The target is a tail fiber protein.

Target sequence: MASTISAATLTVTITEAITLNGSAQGATNTVTVGSVNEISKRIVTVTHSSESGLLGFLSSDLFSTGYLAGQFTAGDVRYIRITNKDDTNHATLTFRSAGNHEFAVLLDKGHSYVVSCDMSGGVAATMDASASALSISLADLIDITAQANTAAVDLEVFVACV

Starting minibinder sequence: GEIMRFILYVKYEDEEELNWLVVYAKTLEEAFEKADEDLAEFDNVESISYIDENGERYYDENRLKR

The predicted pose of the binder on its target:
Amino acid sequence: MASTISAATLTVTITEAITLNGSAQGATNTVTVGSVNEISKRIVTVTHSSESGLLGFLSSDLFSTGYLAGQFTAGDVRYIRITNKDDTNHATLTFRSAGNHEFAVLLDKGHSYVVSCDMSGGVAATMDASASALSISLADLIDITAQANTAAVDLEVFVACV
Amino acid sequence: GEIMRFILYVKYEDEEELNWLVVYAKTLEEAFEKADEDLAEFDNVESISYIDENGERYYDENRLKR
């Protein structure tokens, strides 16, 4: 059998455990991502005066040297988790599209940001999702960067690809 | 001049792959200066470089250990 068979399934479970006035209010939800053939798990030290690269998709906005960390084939990425391992400082994650539209998310100490998509095009396509109410033209996600607020922080970047 | 978005490549000791920074600056020289300040606390930076549209690589001479 050639290398095209994927035996790996990623399972992600989110559980909230909380009791209010003697009543359990939490839930457990599980999703799977099948056909995973590559996992990347890195610690990226992000700086506080510039944006540090976390992920890039092979696109016209990034030079591909074959040696650049955090580069993935755009259509293959199905799951990303970014966790701020610092116990004091936060970082701002910036998501940028091929059309130079950006949004930012504050990632507080110890917290995680998760994005996943099993649809064709994967995670990159989530930023190019069309809706009739949008007044701007969207484009695929091409990179994710982070910048720490005060001092360098370590981010754990987990990526699953098919 | 206008502010430009520079992608600078950072080689850390003991890492095979290049890391990268996004720096907003008017010139490459200014971009390297900002990267120098941002990375000043790190003692494991081997080089900082920029690759232009023709594929030519330029090094930040202040952070070139070799």

All structures and effects described here come from computation, and none from experiment.

The first trial introduces p.Asn19Trp/p.Val22Tyr, and the predicted consequence is stronger binding. Both positions lie in the binder's second strand. Asn19 only grazes the target, whereas tryptophan spreads over the target's Arg42, Val44, Gly53, Ala69 and Gly70 and hydrogen-bonds to the Gly53 backbone. Tyr22 keeps valine's backbone pairing with target Glu51, extends to Arg96 and Thr145, and hydrogen-bonds to Asp143, which loses its salt bridge to binder Arg5. The large rings probably cover surface that the small residues left open, though their contributions cannot be separated. This variant becomes the working design.

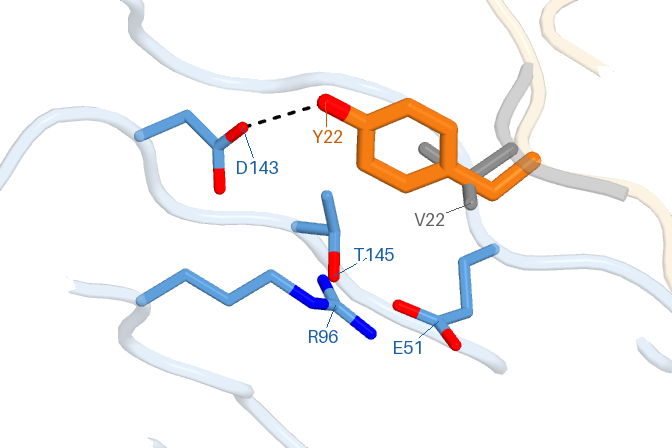
Position 22 in p.Val22Tyr, with the old side chain in gray, the new one in orange, and target Glu51, Arg96, Asp143 and Thr145 in blue. These views use one predicted model apiece and draw its polar contacts as dashes; only those that persist from model to model count as bonds in the text.

From what the model says, p.Leu18Gly/p.Trp19Ser/p.Asp38Ser likely diminishes binding greatly. The variant cannot be placed reliably on the target. It gives up the broad Trp19 ring and the helix residue Asp38, which hydrogen-bonds to the target's loop from Thr47 to Ser50. Glycine may also loosen the binder loop that pairs with target Tyr67 and Ala69. Any of these could be responsible, and all are discarded.

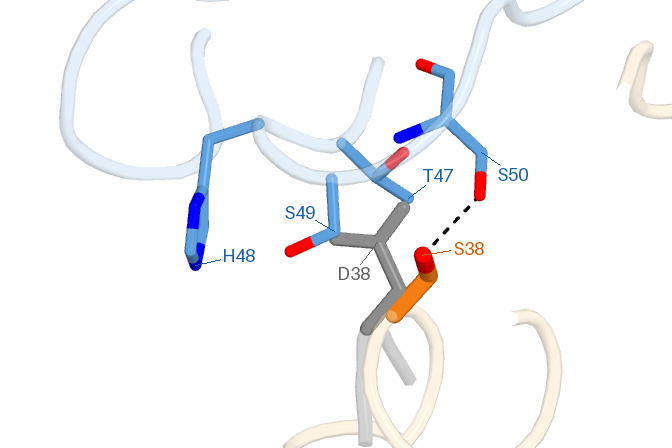
The p.Asp38Ser site beside target Thr47, His48, Ser49 and Ser50.

After p.Glu17Asp/p.Leu21Asn, predicted binding remains comparable. In the binder's loop, the shorter Asp17 still rests against target Tyr67, Leu68 and Ala69 but loses the salt bridge to Arg42, which binder Glu15 takes up. In the strand, Asn21 replaces leucine's contact with target Ser52 by hydrogen bonds to Ser50 and Ser52. With no net gain, the working design stands.

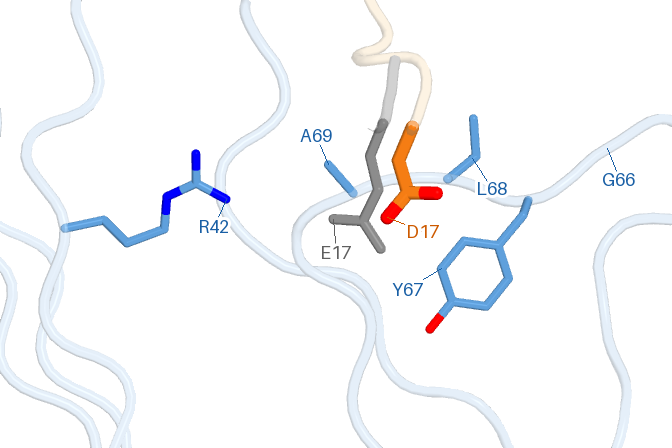
The p.Glu17Asp site with target Arg42, Tyr67, Leu68 and Ala69.

If p.Tyr22Gln is introduced, the computed verdict for binding is impairment. Glutamine retains the backbone pairing with target Glu51 and hydrogen-bonds to Arg96 and Asp143, but of tyrosine's packing only that against Thr145 survives. Polar bonds apparently do not replace the ring's coverage, so Tyr22 stays.

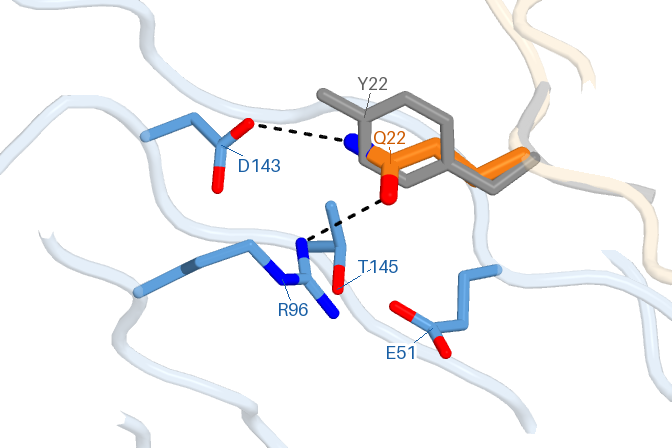
The p.Tyr22Gln site among target Glu51, Arg96, Asp143 and Thr145.

On a quick pass, p.Glu17Thr seems to hurt predicted binding. Threonine still meets target Tyr67 and Ala69 but loses Leu68 and the Arg42 salt bridge. Asp17 lacked that bridge too, although Glu15 stood in for it, so poorer coverage of the target's loop may matter here. The mutation is dropped.

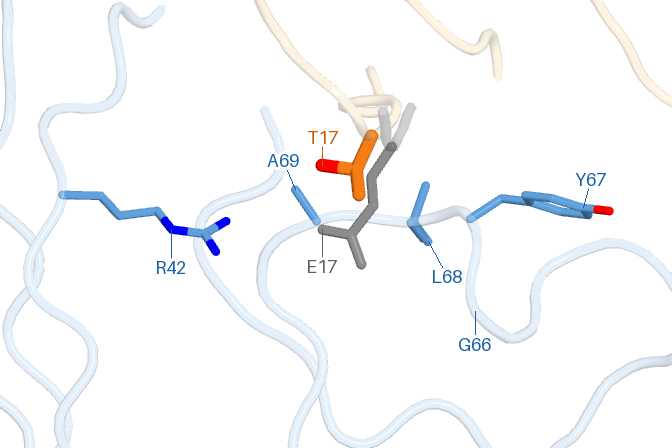
The p.Glu17Thr site with target Arg42, Tyr67, Leu68 and Ala69.

The binder is next changed by p.Trp20Phe, and what follows for modelled binding is severe impairment. Trp20, in the second strand, pairs its backbone with target Gly53 and lies against Gly53, Leu55 and Leu68. With phenylalanine, no trustworthy complex emerges. A smaller ring presumably cannot fill this hydrophobic site, and tryptophan is kept.

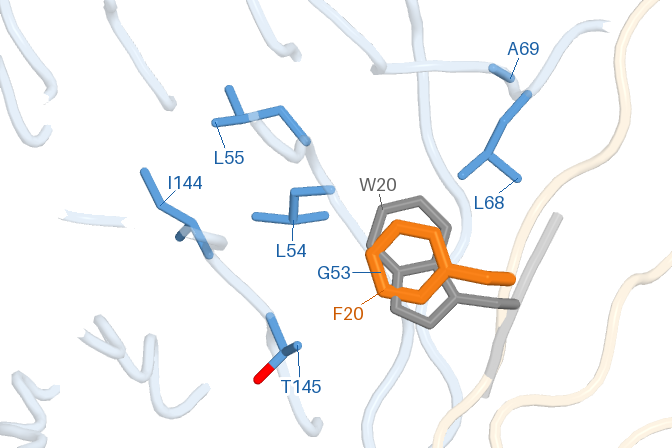
The p.Trp20Phe site with target Gly53, Leu54, Leu55 and Leu68.

The expected consequence of p.Tyr9Trp is weaker binding. In the binder's first strand, either ring touches target Phe63 and Leu68, so the extra bulk finds no new partner. Elsewhere, binder Glu15 gains a salt bridge to target Arg42, and binder Phe42 loses touch with target Ala152. These shifts do not clearly explain the decline. Tyr9 remains.

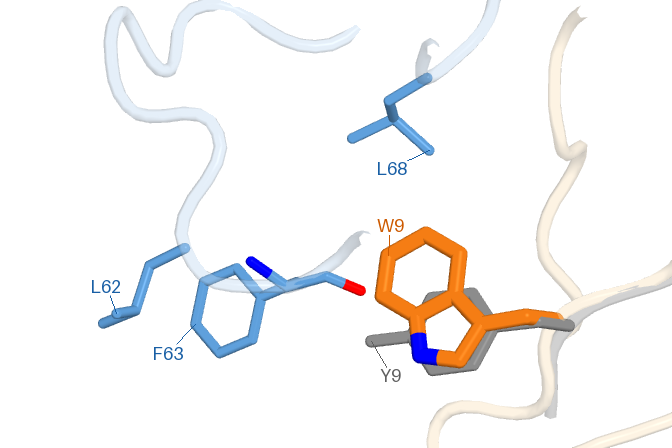
The p.Tyr9Trp site beside target Leu62, Phe63 and Leu68.

According to the model, p.Tyr24Lys/p.Leu39Gln/p.Phe42Ile likely diminishes binding. Lys24, in the second strand, loses tyrosine's hydrogen bond to target Glu51 and forms no lasting salt bridge in its place. Helix position 39 is marginal with either residue. In the following loop, Ile42 gives up phenylalanine's hold on target Thr45, Thr47 and Ala152. The losses at 24 and 42 are the likelier causes, and none of the mutations is retained.

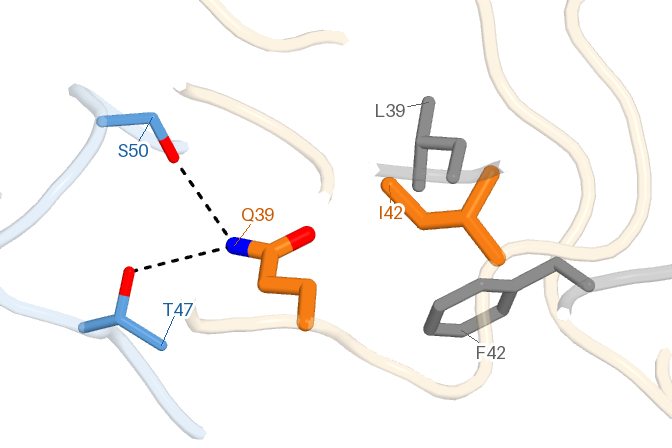
The p.Phe42Ile and p.Leu39Gln sites near target Thr47 and Ser50, with the old binder laid onto the new pose.

After p.Leu18Met/p.Trp19Ala/p.Trp20Gln, predicted binding deteriorates sharply. The model finds no convincing arrangement for the two chains. Both binder tryptophans, which flank target Gly53, are gone, and a methyl group and a polar amide are unlikely to cover the same surface. The part played by Met18 is unknown. The working design is unchanged.

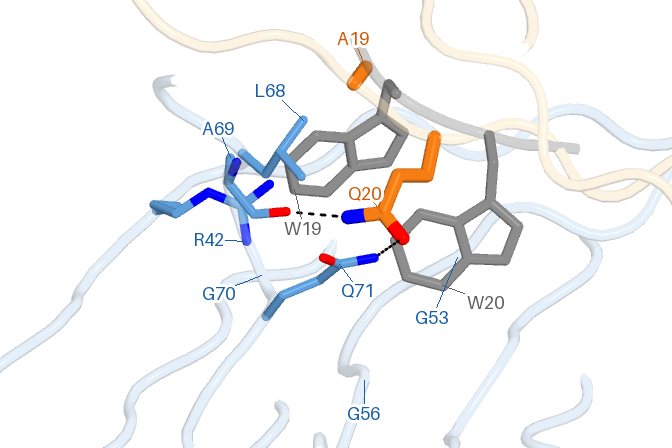
The p.Trp20Gln and p.Trp19Ala sites with target Arg42, Gly53, Leu68, Ala69 and Gly70.

With p.Trp20Ile, the computed verdict is severe impairment. Again the binder has no dependable position. Isoleucine is hydrophobic and suits a strand, yet it fares as phenylalanine did, suggesting that the site around target Gly53, Leu55 and Leu68 needs tryptophan's size and flat shape. Trp20 stays.

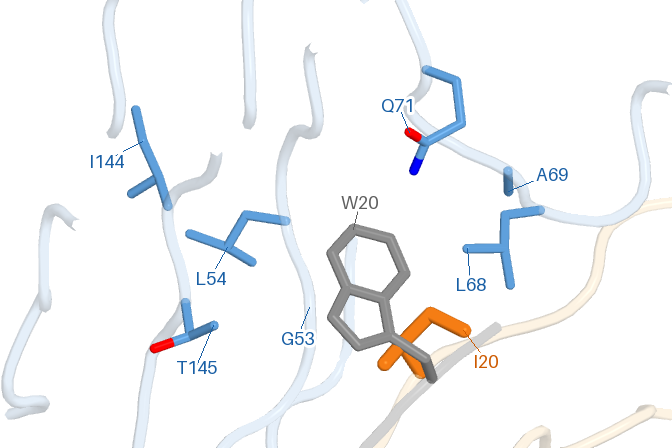
The p.Trp20Ile variant laid onto the earlier design's pose, near target Gly53, Leu54, Leu68 and Thr145.

At first look, p.Leu21Gln seems to help predicted binding. Leucine merely leans on target Ser52, while glutamine keeps that contact and hydrogen-bonds to Thr47, Ser50 and Ser52. Binder Trp20 also gains contact with target Leu54. An amide suits this cluster of hydroxyl groups, and glutamine's length probably lets it reach Thr47, which Asn21 did not. Gln21 joins the working design.

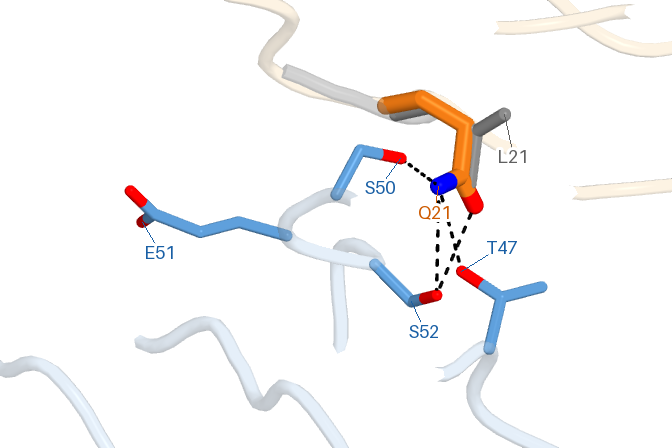
The p.Leu21Gln site with target Thr47, Ser50, Glu51 and Ser52.

The binder then receives p.Trp19Phe/p.Tyr22Asp/p.Glu41Asp, and what follows is a large loss of modelled binding. No credible complex is obtained. Position 19 has a smaller ring to offer target Arg42, Val44 and Ala69, while position 22 trades its ring for a negative charge that would sit near target Glu51 and Asp143. Both seem likelier culprits than the change to loop residue Glu41, which hardly reaches the target. The set is rejected.

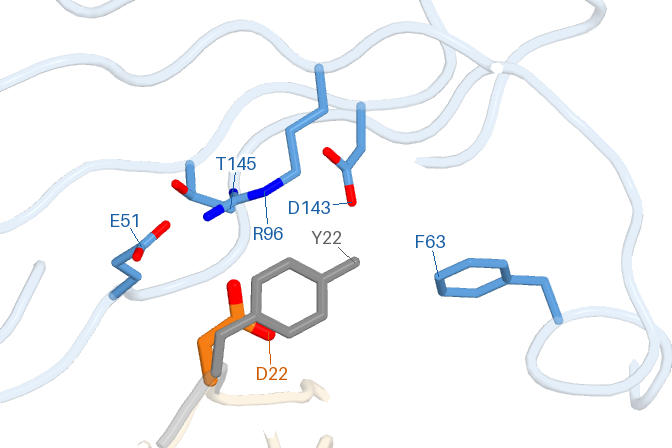
The p.Tyr22Asp variant laid onto the earlier design's pose, near target Glu51, Arg96, Asp143 and Thr145.

For p.Phe42Val, the predicted consequence is much weaker binding. The binder's phenylalanine lies against target Thr45, Thr47 and Ala152, whereas valine only brushes the threonines. Like isoleucine, it branches close to the backbone and probably cannot extend far enough. Binder Trp19 gains contact with target Gly53 and Gly70, but this does not compensate, and Phe42 is kept.

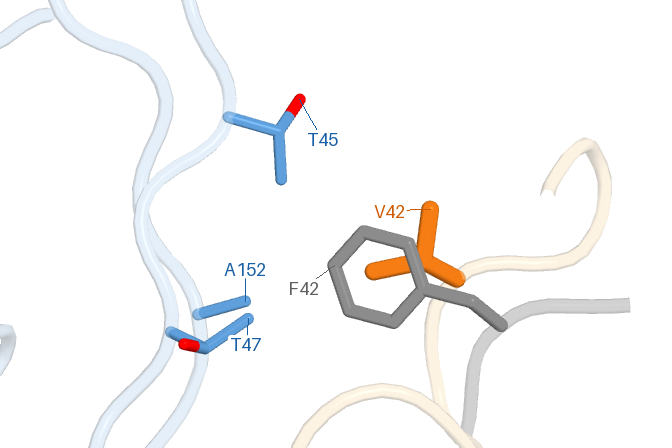
The p.Phe42Val site with target Thr45, Thr47 and Ala152.

From what the model says, p.Leu18Pro likely enhances binding. Proline has no backbone NH to donate, and the hydrogen bond to target Tyr67 disappears, but the one to Ala69 persists and the ring settles against Leu68. Binder Trp19 picks up target Gly53 and Leu54, and binder Arg5 bonds to target Asn100. Proline may steady the loop in a favorable shape. The gain comes despite binder Glu17 losing its salt bridge to target Arg42, and Pro18 is carried forward.

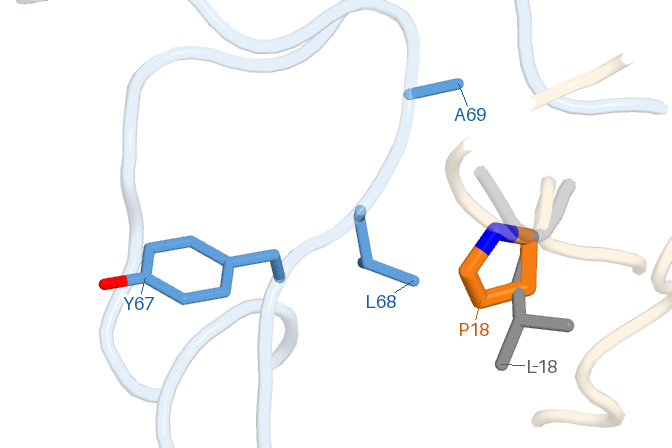
The p.Leu18Pro site beside target Tyr67, Leu68 and Ala69.

When p.Phe42Val is applied to this new working design, predicted binding again deteriorates sharply. Valine makes no persistent contact with the target. Binder Gln21 also loses its bond to target Thr47, and binder Trp19 slips off target Val44, suggesting that position 42 helps seat its neighbors in the interface. The mutation is set aside.

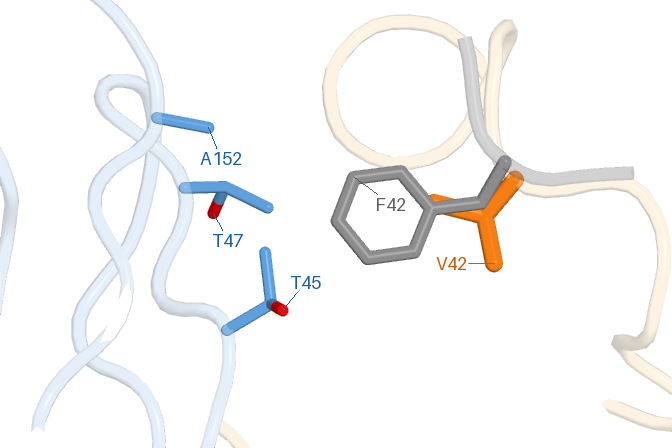
The p.Phe42Val site in the Pro18 background, with target Thr45, Thr47 and Ala152.

If p.Ile7Met/p.Glu17Leu/p.Phe42Leu is introduced, the computed verdict is improvement. In the first strand, Met7 gives up isoleucine's contact with target Leu62 and only skims Leu68. Leu17 covers target Tyr67, Leu68 and Ala69 as glutamate did, but without a charge, which may suit that largely nonpolar patch. Leu42 holds only target Thr47, while binder Glu41 takes over Ala152 and hydrogen-bonds to its backbone. Binder Trp20 also regains contact with target Leu54. No single mutation can be credited, and all enter the working design.

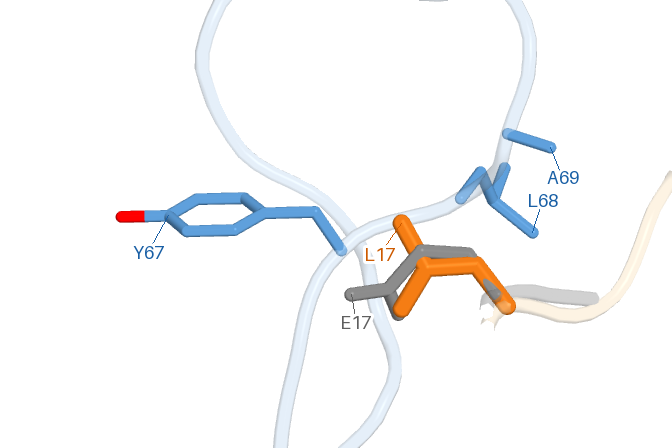
The p.Glu17Leu site against target Tyr67, Leu68 and Ala69.

A quick assessment of p.Gln21Leu/p.Glu41Gln suggests that it hurts predicted binding. Leu21 touches target Ser50 and Ser52 but cannot hydrogen-bond to them or to Thr47, undoing the earlier glutamine substitution. Gln41 lets go of target Ala152 and scarcely reaches His48. The lost polar contacts plausibly explain the decline, and neither mutation is kept.

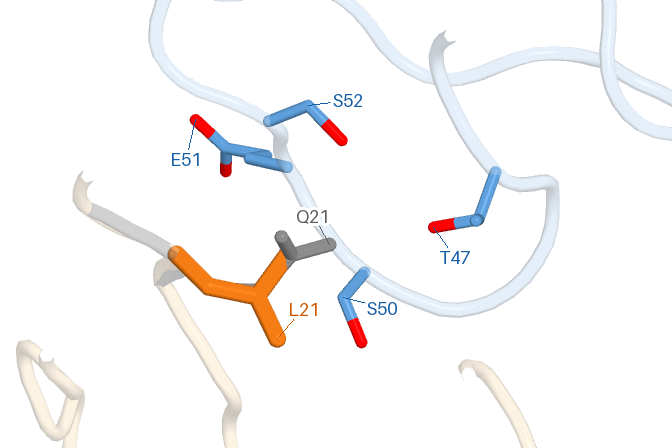
The p.Gln21Leu site with target Thr47, Ser50, Glu51 and Ser52.

The best design overall carries p.Ile7Met/p.Glu17Leu/p.Leu18Pro/p.Asn19Trp/p.Leu21Gln/p.Val22Tyr/p.Phe42Leu. It is predicted to bind far better than the starting design, with a confidently modelled interface.

Final sequence: GEIMRFMLYVKYEDEELPWWQYVYAKTLEEAFEKADEDLAELDNVESISYIDENGERYYDENRLKR

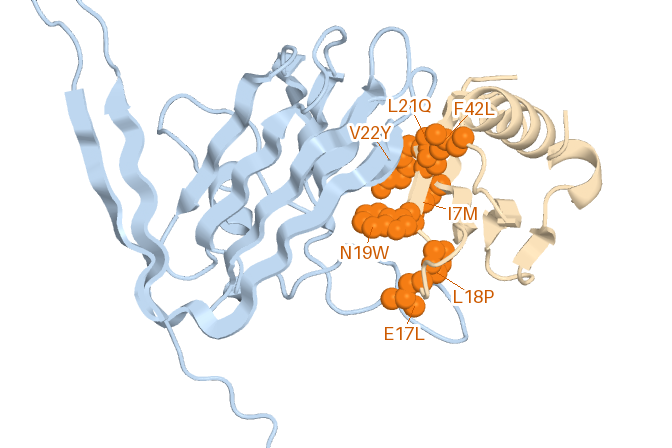
The final complex, with the target in pale blue, the binder in pale orange, and side chains that differ from the start as orange spheres.

For this target, the predictions favor a binder strand that pairs with the target's backbone at Glu51 and Gly53. Along that strand, they favor tryptophan at 19 over target Arg42 and Val44, tryptophan at 20 against Leu55 and Leu68, glutamine at 21 among the threonine and serine hydroxyls, and tyrosine at 22 reaching Arg96 and Asp143. In the preceding loop, proline at 18 and, less certainly, leucine at 17 suit the target's Tyr67 to Ala69 stretch. On the other flank, the best design keeps Asp38 bonded to the target's Thr47 to Ser50 loop and Glu41 to Ala152, with leucine at 42 reaching Thr47, as phenylalanine also can. The predictions argue against shrinking either tryptophan, removing the ring at 22, putting leucine among the hydroxyls at 21, enlarging Tyr9, and placing β-branched side chains at 17 or 42.